# Editing a nanobody against the heme-degrading monooxygenase HmoA

The nanobody covered a helical face of HmoA, a heme-degrading monooxygenase from Pseudomonadota, along with the adjoining loop and strand. This surface mixed aromatic rings, charged side chains and glycines that left the backbone exposed.

Target sequence: MIGEVVVIGDLKLRDGVQAEEYDRLGERMYGIVSGLPGFLSLKSFKADDGEELTVFRFASEEALEAWRTHPEHVETMKRGHAEFYSSGFLQICKVIREVGPFKHA

Starting nanobody: QLQLQESGPGLVKPSETLSLTCTVSGGSITEKYKLWGWIRQPPGKGLEWIGHINYVLRAFYNPSLENRVTISVDTSKNQFSLKLSSVTAADTAVYYCARIRFSMRSRFEVAVRGQGTLVTVSS

Folding the sequences together gives this model.
């Protein structure tokens, strides 16, 4: 939909990150974001060359802002940059044009 | 100790609705941030995610099934249910209910799984 926000990115883990702790934090983060008004979806993709990409979709910038500023998310991201992630990127996009969804017989 | 038990008919006629219930014991289905879901394994194939429902009762479905699937919760019985409409032979599978865990590394994982129940769609 026009006005939706799409966050596209990847965050790469450092060698030796304790998988159990990282996974526990991820479960809590998904529990929070998926309960927020205006969260639409989270989906991850893996390319043939092994590149991974995660896509979040939100109904509006306001919906994304509620996630971005959520206190537990903010704290977890600070910890992620300090302890878990070696590199990464995020691109925050607005849907300015939409074609489809199409359905043909 | 958390335990999940599937119940429901093992035989469903084509075009009808497959209906299963998962009874949860040793934990509360309304526990904050917990996910509850359904997966299936068709004969000779890998596991297929059907969908999950979160603690605020919002459901998320496999796009290939979303037209036909409903996951719902009965908090008074500590149960969640699957309805899959308009079934065909392709829906024959072992169905499992599960506590689903989100992982940033592997996405959705099965944290605790029921024993599984075979549902056969008889043509």
């Amino acid at each position: 939909m026009i006005g939706e926000v799409v966050v596209i990115g990847d965050l790469k883990l450092r060698d030796g990150v304790q998988a159990e702790e990282y996974d526990r934090l991820g479960e809590r983060m998904y529990g929070i974001v998926s309960g927020l008004p205006g969260f639409l979806s989270l989906k991850s993709f893996k390319a043939d060359d092994g590149e991974e990409l995660t896509v979040f979709r939100f109904a509006s910038e306001e919906a994304l802002e509620a996630w971005r500023t959520h206190p537990e998310h903010v704290e977890t991201m600070k910890r992620g940059h300090a302890e878990f992630y070696s590199s990464g990127f995020l691109q925050i996009c607005k849907v300015i044009r939409e074609v489809g969804p199409f359905k043909h017989a | 100790q958390l335990q999940l038990q599937e119940s429901g008919p093992g035989l469903v006629k084509p075009s009808e609705t497959l209906s299963l219930t998962c009874t949860v014991s040793g934990g509360s289905i309304t526990e904050k941030y917990k996910l509850w879901g359904w997966i299936r394994q068709p004969p000779g194939k890998g596991l297929e995610w059907i969908g999950h429902i979160n603690y605020v009762l919002r459901a998320f479905y496999n796009p290939s099934l979303e037209n036909r699937v409903t996951i719902s919760v009965d908090t008074s019985k500590n149960q969640f249910s699957l309805k899959l409409s308009s079934v065909t032979a392709a829906d024959t599978a072992v169905y499992y209910c599960a506590r689903i865990r989100f992982s940033m590394r592997s996405r959705f994982e099965v944290a605790v799984r029921g024993q599984g129940t075979l549902v056969t769609v008889s043509s």

Numbering ran sequentially along each chain, without an antibody scheme. The binder's CDR1 lay over target Arg28 to Ile32, its CDR2 met target Ser34 and Phe39, and its CDR3 spread across target Tyr22, Asp23, Glu27 and Tyr30.

All structures and binding changes were computed, with none measured in the lab. Each mutant was compared with the reference, the best design up to that point.

## 1. K32L/M104F

It seemed that K32L/M104F left predicted affinity higher, and this mutant became the reference. Binder Met104 had touched only target Tyr22, whereas Phe104 also reached Gly26 and Met29, plausibly because a flat ring fits against a helix at a glycine. Binder position 32 had no stable contact before or after, although its contribution was not separated.

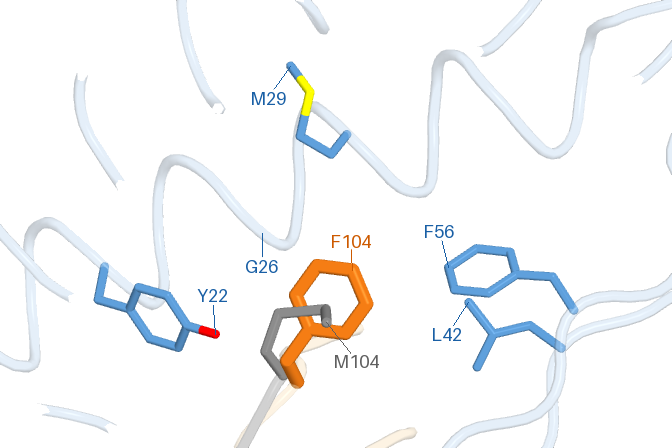
M104F is shown with the old side chain gray, the new one orange, and target Tyr22, Gly26, Met29, Leu42 and Phe56 blue. Dashes in these pictures mark polar contacts in a single prediction; a bond that most other predictions lack is treated as absent in the text.

## 2. F102I

For the F102I mutant, modelled binding deteriorated. Binder Phe102 had bridged target Tyr30 and Leu42, but isoleucine kept only Tyr30. Binder Phe104 shifted onto both and left target Tyr22, suggesting that it filled a gap at the expense of its own site.

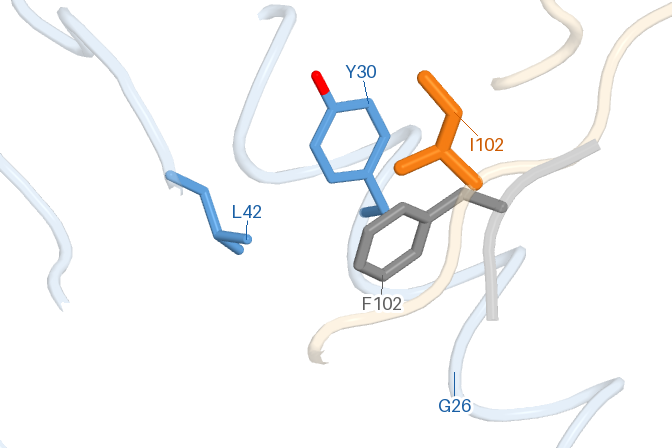
F102I is shown beside target Gly26, Tyr30 and Leu42.

## 3. Y33M/Y55N

Introduced into the binder, Y33M/Y55N gave a severely compromised predicted affinity. Binder Tyr33 had covered target Arg28, Gly31 and Ile32, while methionine reached only Gly31. Binder Asn55 also lost the tyrosine's contact with target Gly35. Either loss of packing could have mattered.

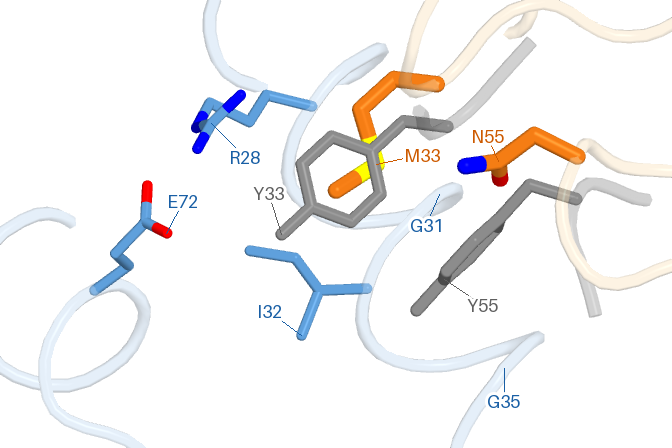
Y33M/Y55N is shown with target Arg28, Gly31, Ile32 and Gly35.

## 4. R58L

According to the structural model, R58L greatly decreased binding. Binder Arg58 had hydrogen-bonded to the backbone of target Phe39, whereas leucine merely grazed target Ser34. The shorter side chain, unable to donate a hydrogen bond, probably left this loop poorly held.

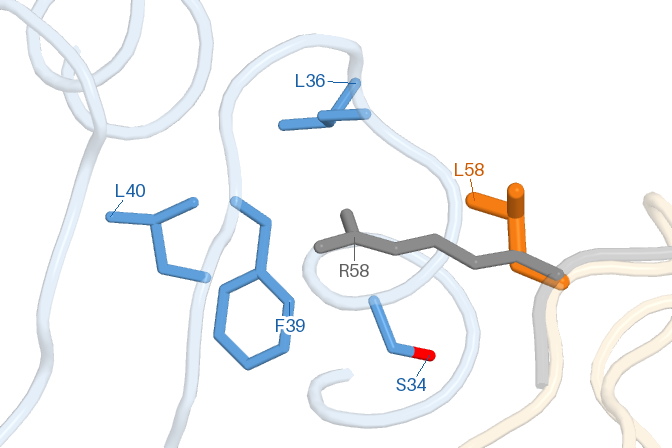
R58L is shown near target Ser34, Leu36, Phe39 and Leu40.

## 5. Y33E

Y33E neither helped nor hurt computed binding appreciably, and it was not kept. Binder Glu33 gave up target Gly31 and Ile32 but lay against Glu27 and formed a salt bridge with Arg28. Binder Leu32 took over the vacated patch, so the two changes in contact may have compensated for the missing ring.

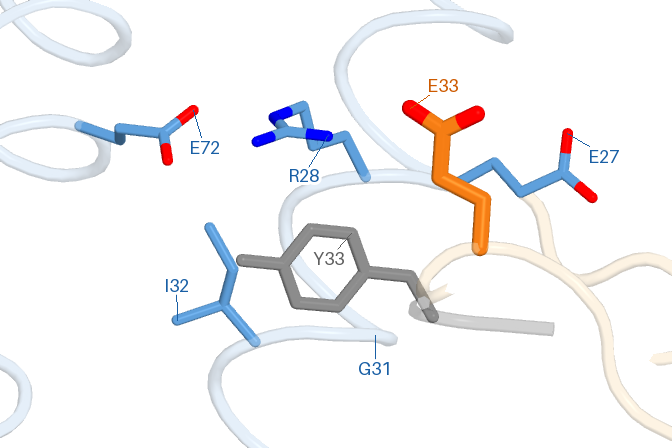
Y33E is shown with target Glu27, Arg28, Gly31 and Ile32.

## 6. F60G/R105W

F60G/R105W appeared to leave predicted affinity far lower. Glycine at binder position 60 removed the packing against target Ser34 and Phe39. Binder Trp105 kept target Leu13 and reached Ala19, but lost the arginine's contact with Tyr22 and salt bridge with Asp23. The damage could not be divided between the edits.

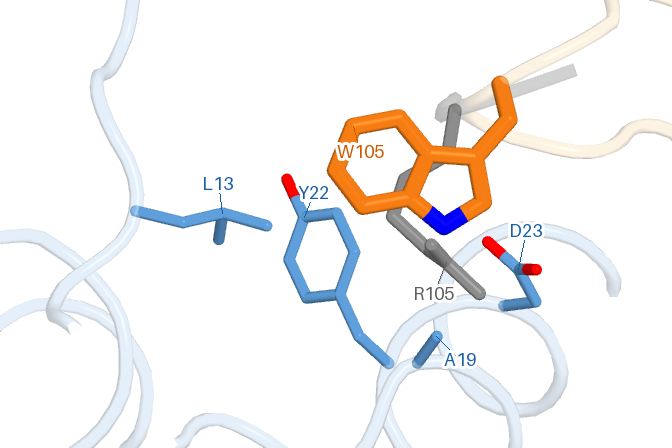
R105W is shown beside target Leu13, Ala19, Tyr22 and Asp23.

## 7. Y33F/F102N

For the Y33F/F102N mutant, binding was expected to deteriorate sharply. Binder Phe33 preserved the tyrosine's contacts, while Asn102 lost target Leu42, and binder Phe104 again moved off target Tyr22. The resemblance to F102I made the small, polar asparagine the likelier cause, though it was not tested alone.

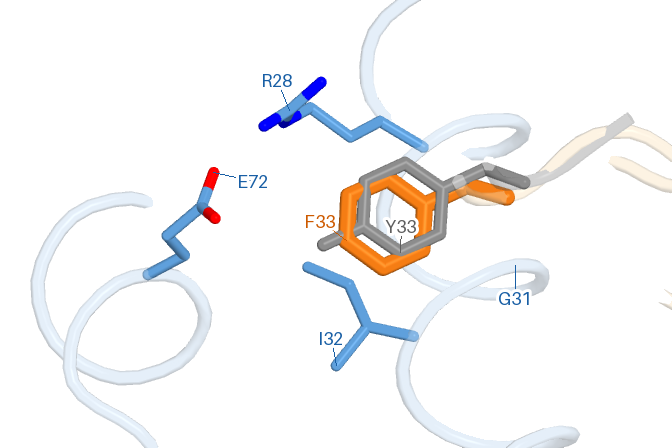
Y33F is shown against target Arg28, Gly31 and Ile32.

## 8. Y33W/R105Y

With Y33W/R105Y in the binder, modelled affinity was badly compromised. Binder Trp33 retained the same partners as tyrosine. Binder Tyr105 stayed on target Tyr22 and hydrogen-bonded to the Leu11 backbone, but abandoned Leu13 and Asp23. Binder Arg107 also left target Ser44. As with R105W, losing a positive charge beside an acidic residue may have been costly.

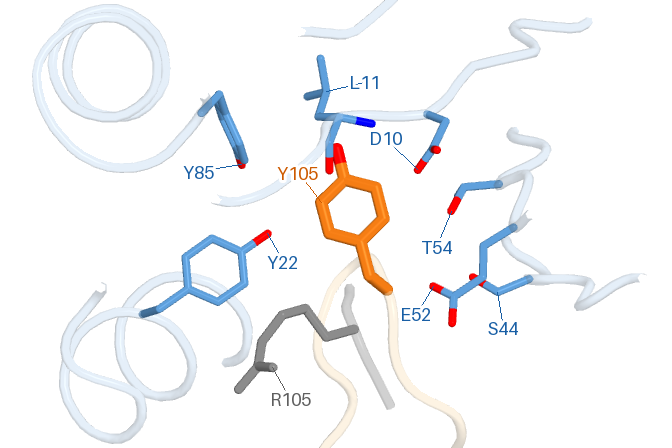
R105Y is shown with the old binder laid onto the new pose, near target Leu11, Tyr22 and Ser44.

## 9. S106R

In the structural model, S106R increased binding, and the edit was carried forward. Binder Ser106 had made no lasting contact, whereas arginine formed a salt bridge with target Asp23. Its length and charge apparently gave that acid another partner without displacing existing contacts.

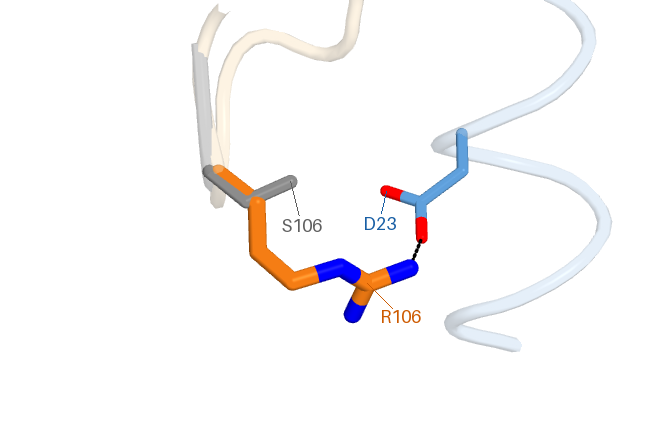
S106R is shown beside target Asp23.

## 10. V110A

Binding was computed for V110A, which made little difference, so the reference stood. Neither valine nor alanine engaged the target steadily. A few contacts disappeared elsewhere, including the hydrogen bond from binder His52 to target Tyr30, at no evident cost.

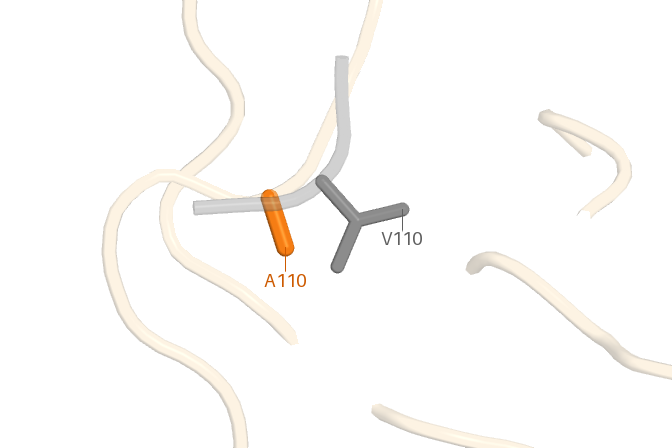
V110A is shown with no target residue close enough to draw.

## 11. Y33R/F104Y

It seemed that Y33R/F104Y left predicted affinity much lower. The mutant could not be placed reliably on the target, so contacts offered no explanation. Repulsion between binder Arg33 and target Arg28, or a poorly accommodated hydroxyl on binder Tyr104, remained conjectures.

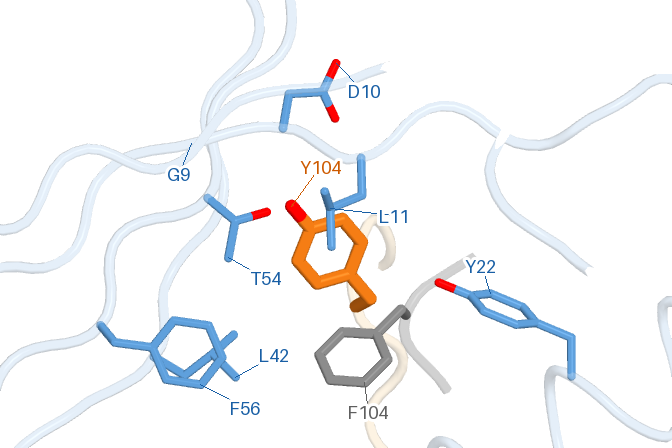
F104Y is shown with the mutant laid onto the earlier design's pose, near target Tyr22, Leu42, Thr54 and Phe56.

## 12. N54Q

For the N54Q mutant, predicted binding weakened. Binder Asn54 had hydrogen-bonded to the backbone of target Ser34, but glutamine bonded to that of Gly31, and binder Val56 lost touch with target Gly35. The extra methylene probably disturbed the close fit of CDR2.

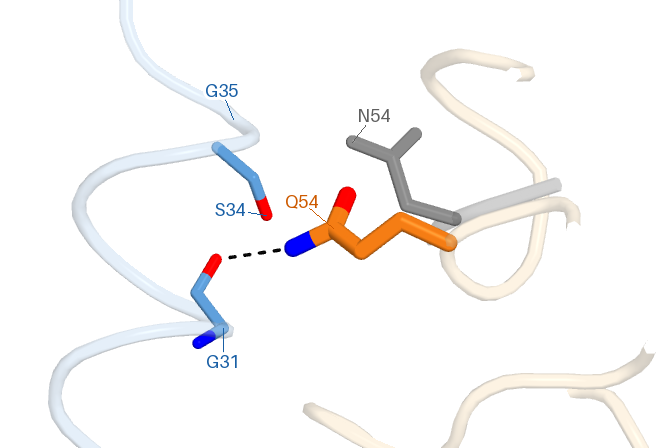
N54Q is shown with target Gly31, Ser34 and Gly35.

## 13. V56N/F102H

Once introduced, V56N/F102H gave a greatly reduced computed affinity. Binder Asn56 replaced valine's packing against target Gly35 with a hydrogen bond to its backbone. Binder His102 still touched target Tyr30 and Leu42, yet binder Phe104 again left target Tyr22. Both edits put polar groups into packing sites, where shedding water may have cost more than the contacts repaid.

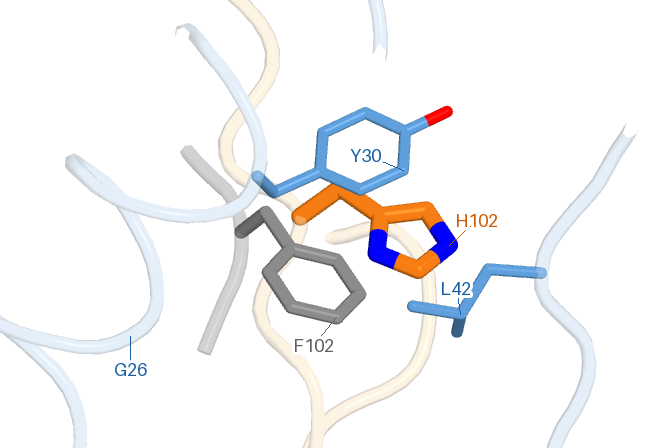
F102H is shown beside target Gly26, Tyr30 and Leu42.

## 14. F60W/R107G

According to the model, F60W/R107G increased binding, making this mutant the reference. Binder Trp60 kept the packing against target Ser34 and Phe39 and added a hydrogen bond to the Leu40 backbone, which an indole can donate and a phenyl ring cannot. Binder Gly107 gave up the arginine's contacts with target Ser44. The new bond was a plausible source of the gain, but so was a more flexible CDR3.

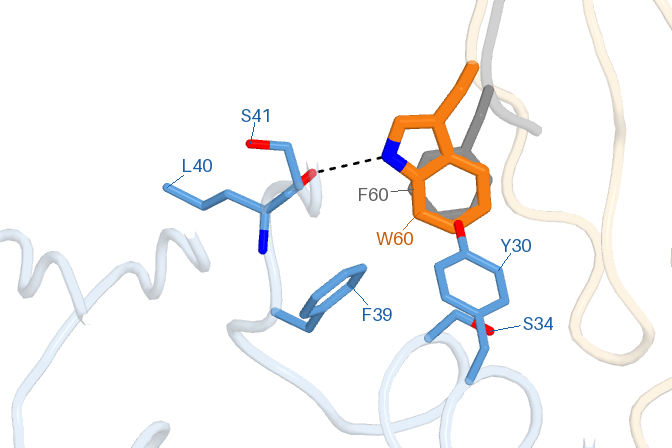
F60W is shown with target Tyr30, Ser34, Phe39 and Leu40.

## 15. W60F/F104M

Binding was modelled for W60F/F104M, which hurt it. Restoring these starting residues removed the bond from binder position 60 to target Leu40 and the packing of binder position 104 against target Gly26 and Phe56. This supported the value of at least one of the larger side chains, without showing which.

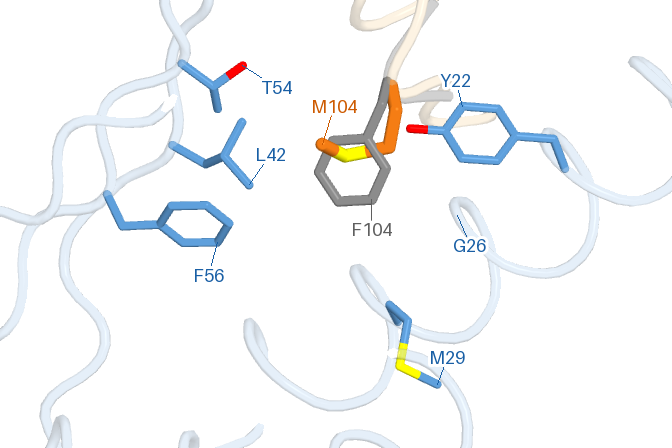
F104M is shown near target Tyr22, Gly26, Met29 and Phe56.

## 16. V110A

Repeated on the updated reference, V110A appeared to leave predicted affinity about where it was, and it was not adopted. Again neither side chain held a target contact, consistent with a position outside the interface.

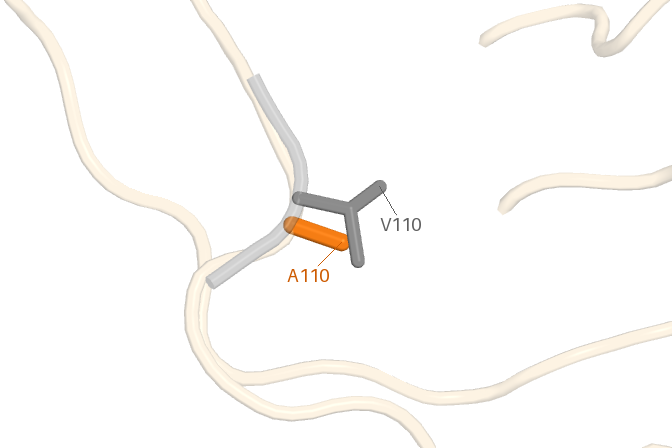
V110A is shown without target residues, none being near enough to draw.

## The resulting design

The best design was mutant 14, carrying K32L/F60W/M104F/S106R/R107G. It was predicted to bind far better than the starting nanobody, with a confidently modelled interface.

Final nanobody: QLQLQESGPGLVKPSETLSLTCTVSGGSITELYKLWGWIRQPPGKGLEWIGHINYVLRAWYNPSLENRVTISVDTSKNQFSLKLSSVTAADTAVYYCARIRFSFRRGFEVAVRGQGTLVTVSS

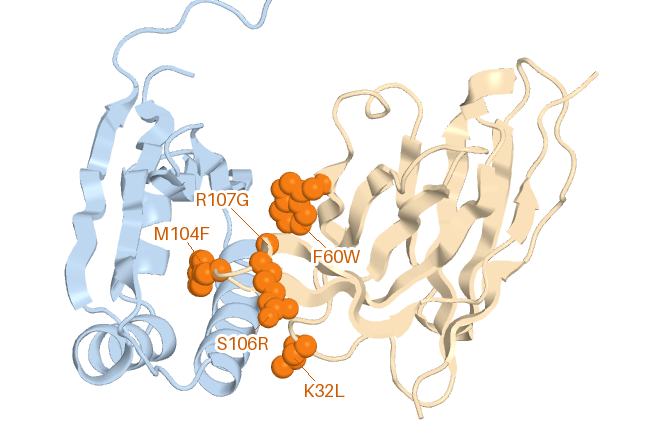
The whole final complex is shown with the target pale blue, the binder pale orange, and side chains that differ from the start as orange spheres.

## What HmoA wanted from a binder

In CDR3, the predictions favored two phenylalanines: binder Phe102 across target Tyr30 and Leu42, and binder Phe104 against target Tyr22, Gly26 and Phe56. They also favored positive charge near the helix's acids, with binder Arg99 paired to target Glu27 and binder Arg105 to target Asp23. Binder Arg106 helped as a single edit, although its salt bridge did not persist in the final model.

In CDR2, the predictions favored side chains that reached the target backbone: binder Asn54, Arg58 and Trp60 bonded to target Ser34, Phe39 and Leu40, respectively. In CDR1, binder Tyr33 covered the helix around target Gly31, though glutamate was tolerated there. Binder Val110, the contacts of binder Arg107 and the hydrogen bond from binder His52 appeared dispensable.

The clearest things to avoid in the binder were isoleucine at 102, leucine at 58 and the longer amide at 54. Paired edits also argued, less directly, against polar replacements at 102, aromatic replacements for Arg105 and removal of the ring at 55 or 60.